Fitting an antibody to a Bacillus DNA-packaging protein

An acidic surface with nonpolar patches poses a chemical problem: a binder has to cover the patches without stripping water from nearby charges and leaving them unpaired. The target here, a DNA-packaging protein from Bacillus, presents such a surface, mostly on helices, to an antibody Fv. All structures and binding effects described are inferred by computation, not observed in experiments.

Target sequence: MKISLDEAKQYLRIDGSEDDDILTSFIVAAEEYLKDAGVTNTQAERYKIAVMILVTEWYENRGVSRVSDKASYSLQSLILQLR

Starting design: VH: EVQLVQSGAEVKKPGESLKISCKGSGYDFSNSLLGWVRQMPGKGLEWMGIIAIFIDVARYSPSFQGQVTISADKSITTAYLQWSSLKASDTAMYYCARYKFSGGDLRIYWGQGTLVTVSS VL: DIVMTQTPLSSPVTLGQPASISCRSSQSLLDSSGNNRLSWLQQRPGQPPRLLIYKASTRASGVPDRFSGSGAGTDFTLKISRVEAEDVGVYYCMQSLYLPFTFGGGTKVEIK

In silico complex, binder last:
């Protein structure tokens, strides 16, 4: 399953468009991260959640490619479910 | 003014490597999205892939996954498309394109093209 | 991947007469904000592509008003009300809703 820019903005409650390029960049990166982590079930709603965890972390921490401890636990659980 | 200037035409033999470039100016290159498009002689446009330059992550169309590498060097505002081993079927015009998203709007800025000819 | 299908492949047109190009997508291009993520590109002979229309119906800057786009969801049309010599070239639809972005096969417009 692919995630659109508009879906990400709804999840993050972003009304403006000044960050649309960087948000699209984070979607590109999140989907590649999950693919590299072995995710194969991209049609599940949980896949969208996993993408959004990554996009949220990177959006809030621009310039830093790490995931908080809380987000890491949620993400690992989702990855195992989506393999 | 947004400009994308591509490297010059290439004539290569099968099996050789190649790296062509696309230099961006007039915009924030580091936070941009840049893609590559192939056009074989007399054929239509084929979307090859896109690089999210800020994070240095590329994503490819399935037809091009593993066939080419897309990369960028932020310090010189330049993106690259490269082959490790060219085939005659890689003969084509290659365009770089910058995508600018703003709300429901999409702007696309195109480079002038780089002709790659691969023949014995 | 979203498959984009264009018809016709070639559209020979008498100068000053209209041209109509159809584009169909394998799934809806409507985003959740109500925007159709469909663009039309023009490629004149020997030139790179040029953006004509985005959001299905909005003309890009500098595009003459004889170009109009319409449609929604899966079915889209580009119309040229009165074809001029400078309109010769190949026209492509492109979707930008989901990666990978994809093009239609192109429609060649030429003066007969």
């Amino acid at each position: 399953m692919k995630i659109s820019l508009d879906e990400a903005k709804q999840y993050l409650r972003i009304d403006g468009s000044e960050d649309d390029d960087i948000l699209t960049s984070f979607i590109v990166a999140a989907e590649e991260y999950l693919k590299d982590a072995g995710v194969t079930n991209t049609q599940a709603e949980r896949y969208k959640i996993a993408v959004m965890i990554l996009v949220t972390e990177w959006y809030e921490n621009r310039g830093v490619s790490r995931v908080s401890d809380k987000a890491s636990y949620s993400l690992q659980s989702l990855i195992l479910q989506l393999r | 003014e947004v400009q994308l200037v591509q490297s010059g035409a290439e004539v290569k033999k099968p099996g050789e490597s190649l790296k062509i470039s696309c230099k961006g100016s007039g915009y924030d290159f580091s936070n941009s999205l840049l893609g590559w498009v192939r056009q074989m002689p007399g054929k239509g446009l084929e979307w090859m892939g896109i690089i999210a330059i800020f994070i240095d992550v590329a994503r490819y169309s399935p037809s091009f996954q593993g066939q080419v590498t897309i990369s960028a060097d932020k310090s010189i505002t330049t993106a690259y498309l490269q082959w490790s081993s060219l085939k005659a079927s890689d003969t084509a015009m290659y365009y770089c394109a910058r995508y600018k998203f703003s709300g429901g709007d999409l702007r696309i800025y195109w480079g002038q093209g780089t002709l790659v000819t691969v023949s014995s | 991947d979203i498959v984009m299908t264009q018809t016709p492949l070639s559209s020979p047109v008498t100068l000053g007469q209209p041209a109509s190009i159809s584009c169909r997508s394998s799934q809806s291009l409507l985003d959740s904000s109500g925007n159709n993520r469909l663009s039309w590109l023009q490629q004149r002979p020997g030139q790179p592509p040029r953006l004509l229309i985005y959001k299905a119906s909005t003309r890009a800057s500098g595009v003459p008003d004889r170009f109009s786009g319409s449609g929604a969801g899966t079915d889209f049309t580009l119309k040229i009300s009165r074809v001029e010599a400078e309109d010769v070239g190949v026209y492509y639809c492109m979707q930008s809703l989901y990666l990978p972005f994809t093009f239609g096969g192109g429609t060649k417009v030429e003066i007969k």

Antibody residues are labelled VH or VL and numbered sequentially along each chain. Unlabelled residues belong to the target. The starting design serves as the first lead.

Trial 1. Methionine goes in place of VH Ile55, which rests against Phe26 and Ala29 from CDR-H2, and arginine in place of VH Ser102, which grazes Ser17 and Asp20 from CDR-H3. The design is predicted to bind more tightly and becomes the current lead. Methionine keeps the old contacts and adds Ser25 and Trp58, while arginine only brushes Asp20. The reach of a flexible nonpolar chain is the likelier explanation, though the swaps are not tested separately.

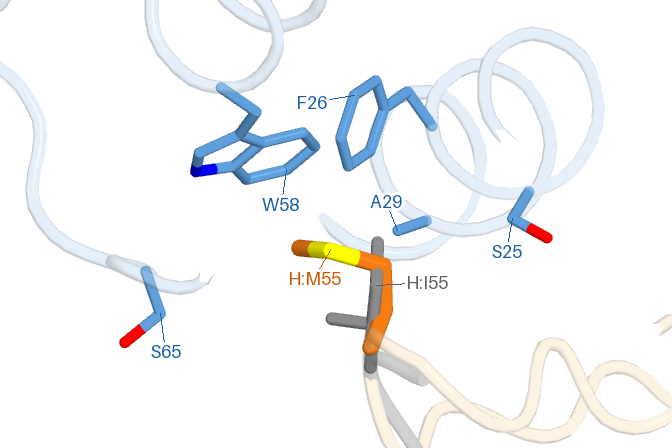
Methionine (orange) in place of VH Ile55 (gray), with target residues Ser25, Phe26, Ala29 and Trp58 in blue. The close-ups each come from a single predicted structure, whose polar contacts are dashed; a bond that most other predictions lack is treated as absent in the text.

Trial 2. Serine is tried in place of VH Phe101, a CDR-H3 residue that touches Leu5 and Thr24 and hydrogen-bonds through its backbone to Asp21. Predicted affinity is about the same, and the current lead stays. The backbone bond survives without the ring's contacts. Elsewhere, VH Asn31 meets Ile22 and VH Gln65 loses its bond to Lys35. The backbone may matter more here than the side chain.

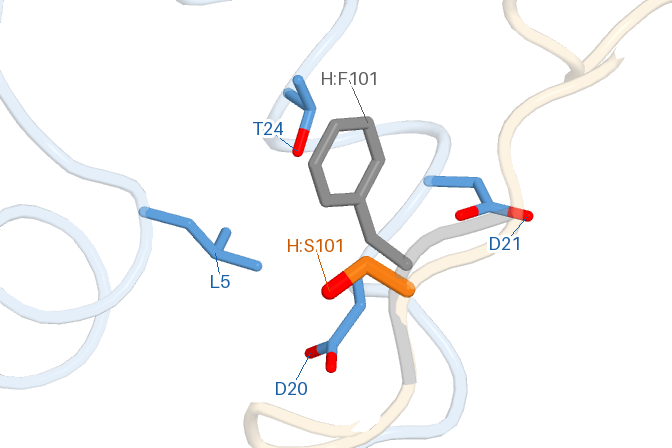
Serine in place of VH Phe101, with Leu5, Asp20, Asp21 and Thr24.

Trial 3. This trial puts serine in place of VH Leu33, which lies against Asp21 and Thr24 from CDR-H1, and arginine in place of VH Gly103, whose CDR-H3 backbone bonds to Ser17 and Asp20. Binding is predicted to be far weaker, and both swaps are dropped. The modelled complex is too uncertain for its contacts to be read. Lost packing or crowding where glycine sat could be responsible.

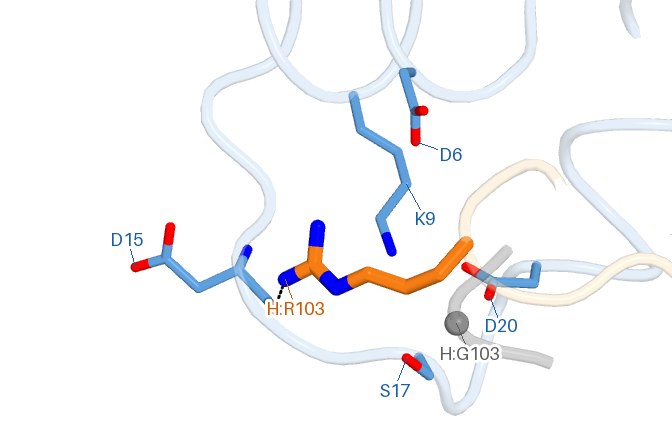
Arginine in place of VH Gly103, with Asp6, Lys9, Asp15, Ser17 and Asp20.

Trial 4. Histidine stands in place of VH Gly104, which skims Asp20, and arginine in place of VL Asp31, which sits in CDR-L1 against the similarly charged Asp6. The pair is expected to hurt and is not kept. Arginine forms a salt bridge with Asp6, while histidine finds no lasting partner. Glycine permits backbone shapes that other residues resist, so its loss may outweigh the charge pairing, but either swap could be the cause.

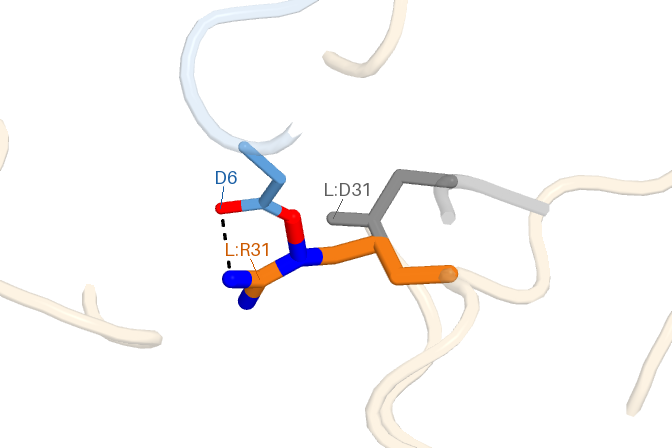
Arginine in place of VL Asp31, with Asp6.

Trial 5. The swap is arginine in place of VL Ser33, a CDR-L1 residue hydrogen-bonded to Asp6. Predicted binding is essentially unchanged, so the serine stays. Arginine lies along Asp6, forms a salt bridge with it and bonds to the backbone of Ile14. The cost of ordering and desolvating a long charged chain may cancel these gains.

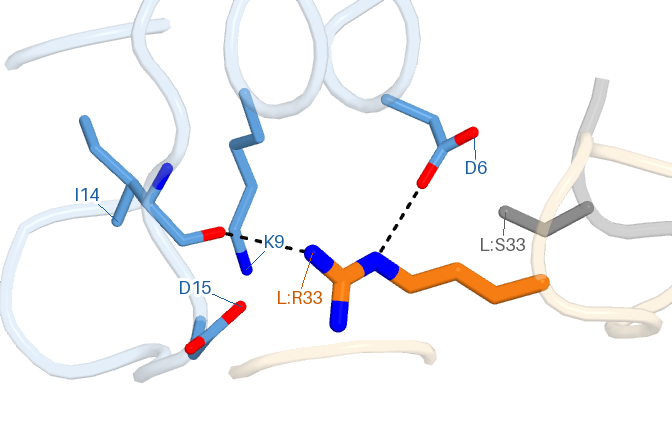
Arginine in place of VL Ser33, with Asp6, Lys9, Ile14 and Asp15.

Trial 6. Isoleucine goes in place of VH Val57, which contacts Ala29 and Glu32 from CDR-H2, and arginine in place of VH Phe101, which touches Leu5 and Thr24. Predicted affinity is lower, and the current lead stands. Isoleucine meets the same partners as valine. Arginine keeps Leu5 and the backbone bond to Asp21 but loses Thr24. VH Asn31 gains Ile22, while the links from VH Lys100 to Asp21 and VH Gln65 to Lys35 disappear. The added positive charge may unsettle the neighbouring lysine's salt bridge, although isoleucine could also contribute.

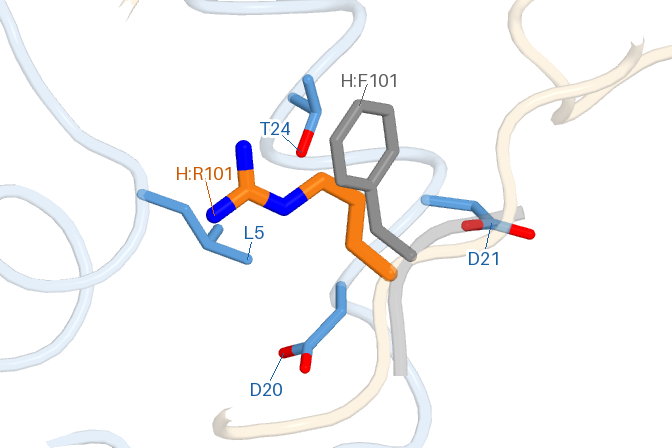
Arginine in place of VH Phe101, with Leu5, Asp20, Asp21 and Thr24.

Trial 7. Tyrosine is tried in place of VH Arg59, a CDR-H2 residue that lies across Glu31 and Glu32 and forms a salt bridge with Glu31. This swap is expected to help and joins the current lead. Tyrosine rests against Glu31 and Lys35, the backbone of VH Tyr60 gains a hydrogen bond to Lys35, and VH Phe101 reaches Asp20. A neutral ring probably suits this mix of charges better than arginine, which could repel Lys35.

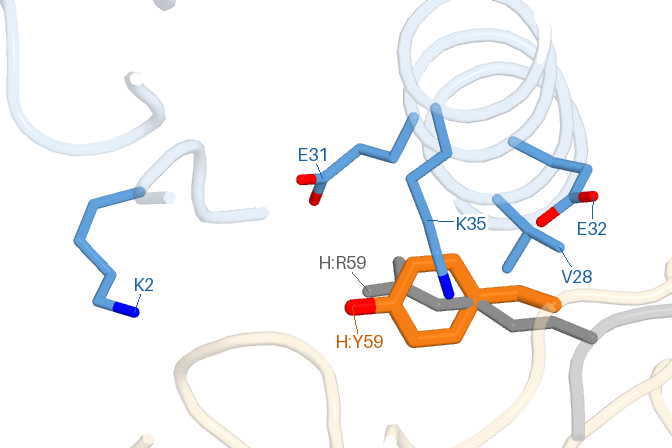
Tyrosine in place of VH Arg59, with Glu31, Glu32 and Lys35.

Trial 8. Phenylalanine goes in place of VH Met55, which touches Ser25, Phe26, Ala29 and Trp58, and arginine in place of VH Tyr59, which touches Glu31 and Lys35. The design is predicted to bind much more weakly and is set aside. Phenylalanine keeps methionine's partners, and arginine regains its salt bridge. Despite new links to Asp21 and Met1 elsewhere, VH Tyr60 loses Lys35, VH Val57 loses Ala29 and VL Leu99 loses Val28. Undoing the tyrosine likely explains at least part of the drop, leaving phenylalanine's effect unknown.

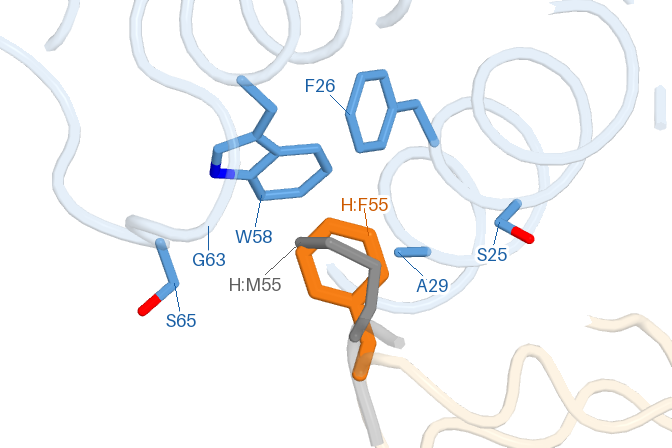
Phenylalanine in place of VH Met55, with Ser25, Phe26, Ala29 and Trp58.

Trial 9. This trial puts asparagine in place of VH Leu33, now against Asp21, Thr24 and Ser25, and threonine in place of VH Val57, against Ala29 and Glu32. Predicted affinity is higher, and both swaps enter the current lead. Asparagine stays close to Thr24 and Ser25 and hydrogen-bonds to Ser25 and the Asp21 backbone, while threonine keeps valine's contacts. VH Phe54 also reaches Arg62, and salt bridges join VH Arg98 to Asp21 and VL Asp1 to Lys2. The amide plausibly satisfies polar groups that leucine merely covers, though the credit belongs to the pair.

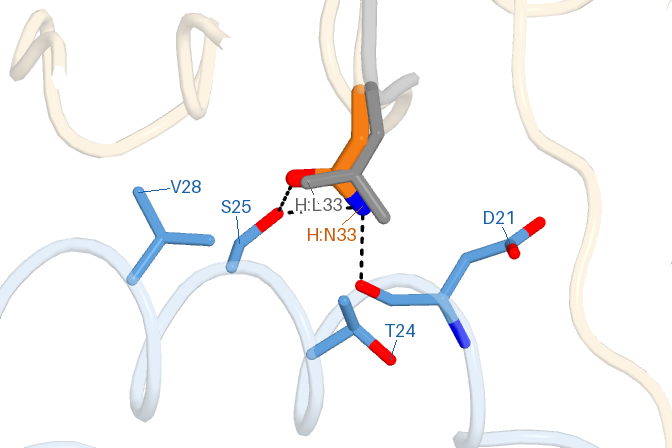
Asparagine in place of VH Leu33, with Asp21, Thr24, Ser25 and Val28.

Trial 10. The swap is phenylalanine in place of VL Ser32, which hydrogen-bonds to Asp6 and Gln10 from CDR-L1. It is expected to make little difference and is not adopted. The backbone bond to Asp6 remains, and the ring leans on Gln10. That packing seems to compensate roughly for the lost hydroxyl bonds.

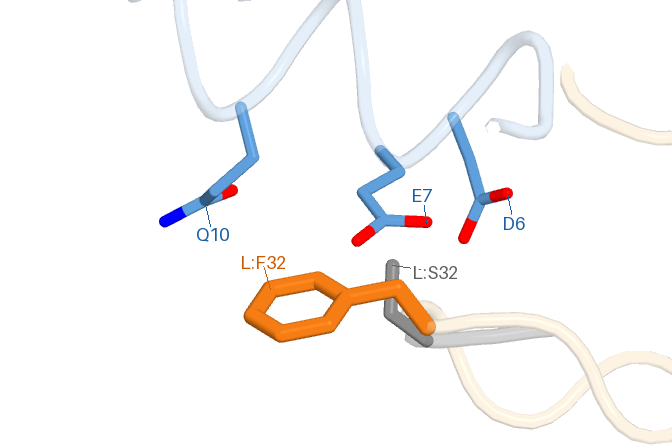
Phenylalanine in place of VL Ser32, with Asp6, Glu7 and Gln10.

Trial 11. Isoleucine stands in place of VH Asn33, which bonds to Asp21 and Ser25, and glutamate in place of VL Asp31, beside Asp6. Weaker binding is predicted, so neither is kept. Isoleucine touches Asp21 and Thr24 without the amide's hydrogen bonds. Glutamate bonds to the Asp6 backbone but still brings like charges together. VH Lys100 gains packing against Asp21, while VL Ser33 loses its bond to Asp6 and VH Phe54 leaves Arg62. Losing the amide is a plausible cause, consistent with trial 9, but again it is not isolated.

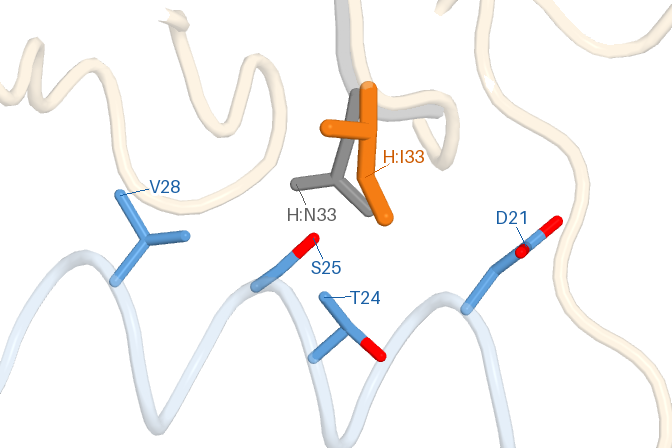
Isoleucine in place of VH Asn33, with Asp21, Thr24, Ser25 and Val28.

Trial 12. Glutamine goes in place of VH Tyr59, which rests on Glu31, and leucine in place of VH Phe101, which touches Leu5, Asp20 and Thr24. Together they are expected to hurt, and the current lead stays. Glutamine bonds to Glu31 and touches Glu32, while leucine retains only Leu5 and the backbone bond to Asp21. VH Tyr60 loses Lys35, VH Ile50 loses Val28 and VH Phe54 loses Arg62. Removing both rings may loosen the wider fit.

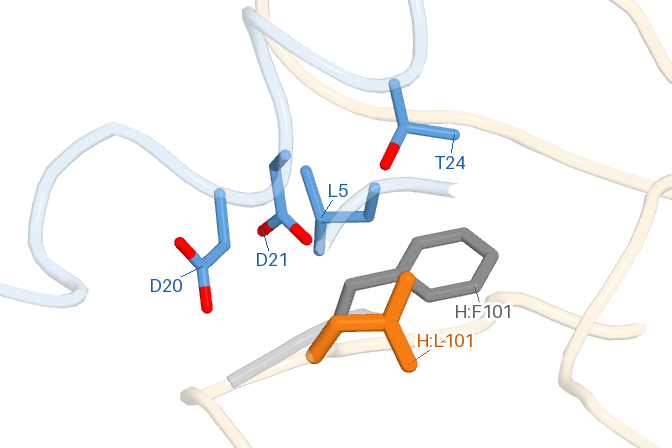
Leucine in place of VH Phe101, with Leu5, Asp20, Asp21 and Thr24.

Trial 13. Arginine alone is tried in place of VH Tyr59, the ring against Glu31. Predicted affinity is far lower, and tyrosine is retained. Arginine touches Glu31 and forms a salt bridge with Glu32, but the VH Tyr60 bond to Lys35 goes, as do the bridges from VH Lys100 to Asp21 and VL Asp1 to Lys2. A local charge pair apparently cannot repay the disruption around it.

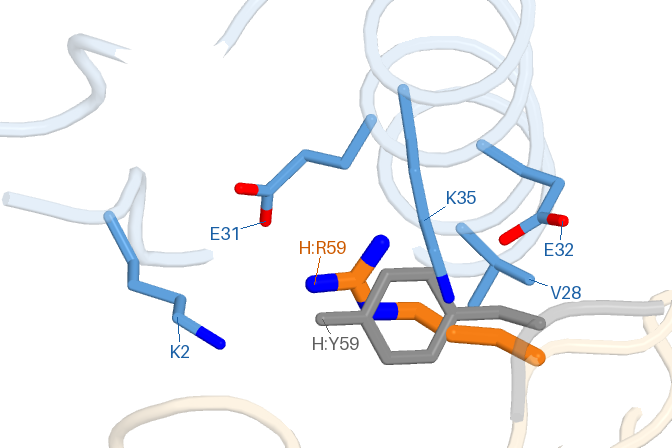
Arginine in place of VH Tyr59, with Lys2, Glu31, Glu32 and Lys35.

Trial 14. This trial puts glutamine in place of VH Ala52, tucked against Ser25 and Val28 from CDR-H2, and threonine in place of VL Leu99, a CDR-L3 residue that touches Val28 and bonds through its backbone to Lys2. The design is predicted to bind far more weakly and is discarded. Glutamine keeps alanine's partners and bonds to the Ser25 backbone, but the antibody sits differently, with threonine bonding to Glu32 and Lys35. VH Asn33 no longer rests on Thr24 and Ser25, nor VH Ile50 on Val28. Added bulk, the lost leucine or both may displace it.

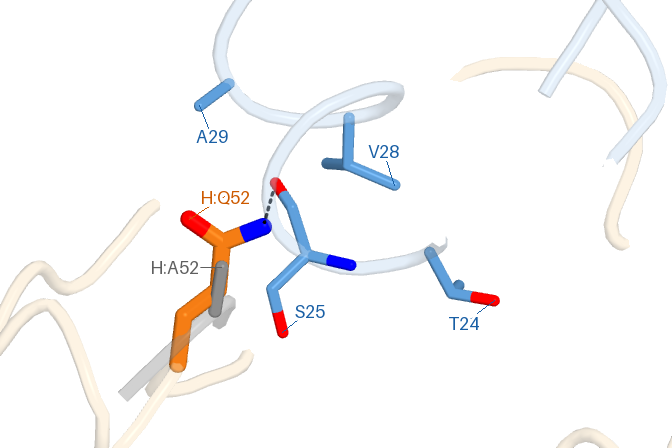
Glutamine in place of VH Ala52, with Thr24, Ser25, Val28 and Ala29.

Trial 15. Tryptophan goes in place of VH Tyr59, beside Glu31, and leucine in place of VH Phe101, beside Leu5, Asp20 and Thr24. The pair is expected to hurt greatly, and the current lead stands. Tryptophan contacts Met1 and Glu32, and VL Leu99 also engages Met1. The new leucine touches only Leu5 and lacks the backbone bond to Asp21. VH Tyr60 loses Lys35, VH Lys100 its bridge to Asp21, and VH Phe54 its contact with Arg62. Since trial 12 shares the leucine, the larger drop suggests that tryptophan fits less well than glutamine, perhaps because of its size.

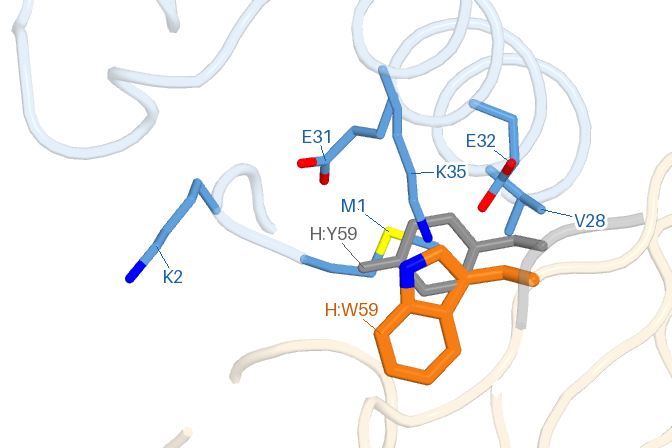
Tryptophan in place of VH Tyr59, with Met1, Glu31, Glu32 and Lys35.

The best design overall comes from trial 9 and is predicted to bind far more tightly than the start, with a confidently modelled interface. Its new residues are VH Asn33, VH Met55, VH Thr57, VH Tyr59 and VH Arg102.

Final design: VH: EVQLVQSGAEVKKPGESLKISCKGSGYDFSNSNLGWVRQMPGKGLEWMGIIAIFMDTAYYSPSFQGQVTISADKSITTAYLQWSSLKASDTAMYYCARYKFRGGDLRIYWGQGTLVTVSS VL: DIVMTQTPLSSPVTLGQPASISCRSSQSLLDSSGNNRLSWLQQRPGQPPRLLIYKASTRASGVPDRFSGSGAGTDFTLKISRVEAEDVGVYYCMQSLYLPFTFGGGTKVEIK

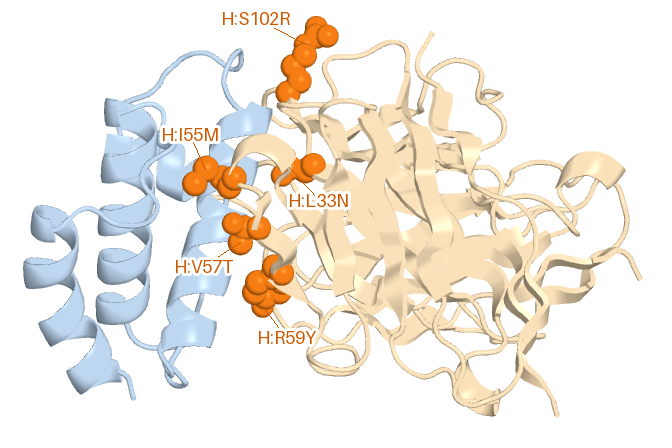
The whole final complex, with the target pale blue, the antibody pale orange and side chains that differ from the start as orange spheres.

The predictions favor nonpolar cover from CDR-H2, with VH Phe54 over Ile22 and Phe26, a flexible VH Met55 reaching Trp58, and VH Ile50 and the small VH Ala52 against Val28. They favor tyrosine at VH position 59, the best-isolated preference, together with the adjacent backbone bond to Lys35. On evidence from paired swaps, they also favor a hydrogen-bonding amide at VH position 33 and accept threonine at VH position 57.

Around Asp20 and Asp21, the modelled interface relies on positive charge from VH Arg98 and VH Lys100 and backbone bonds from VH Phe101 and VH Gly103. Small serines in CDR-L1 suffice near Asp6, while VL Tyr98 and VL Leu99 meet the target's amino-terminal stretch. The predictions argue against arginine or tryptophan at VH position 59 and, less certainly, against enlarging VH Ala52 or replacing the CDR-H3 glycines. Acidic as the site is, placing an arginine to form a new salt bridge brings no predicted gain in these trials.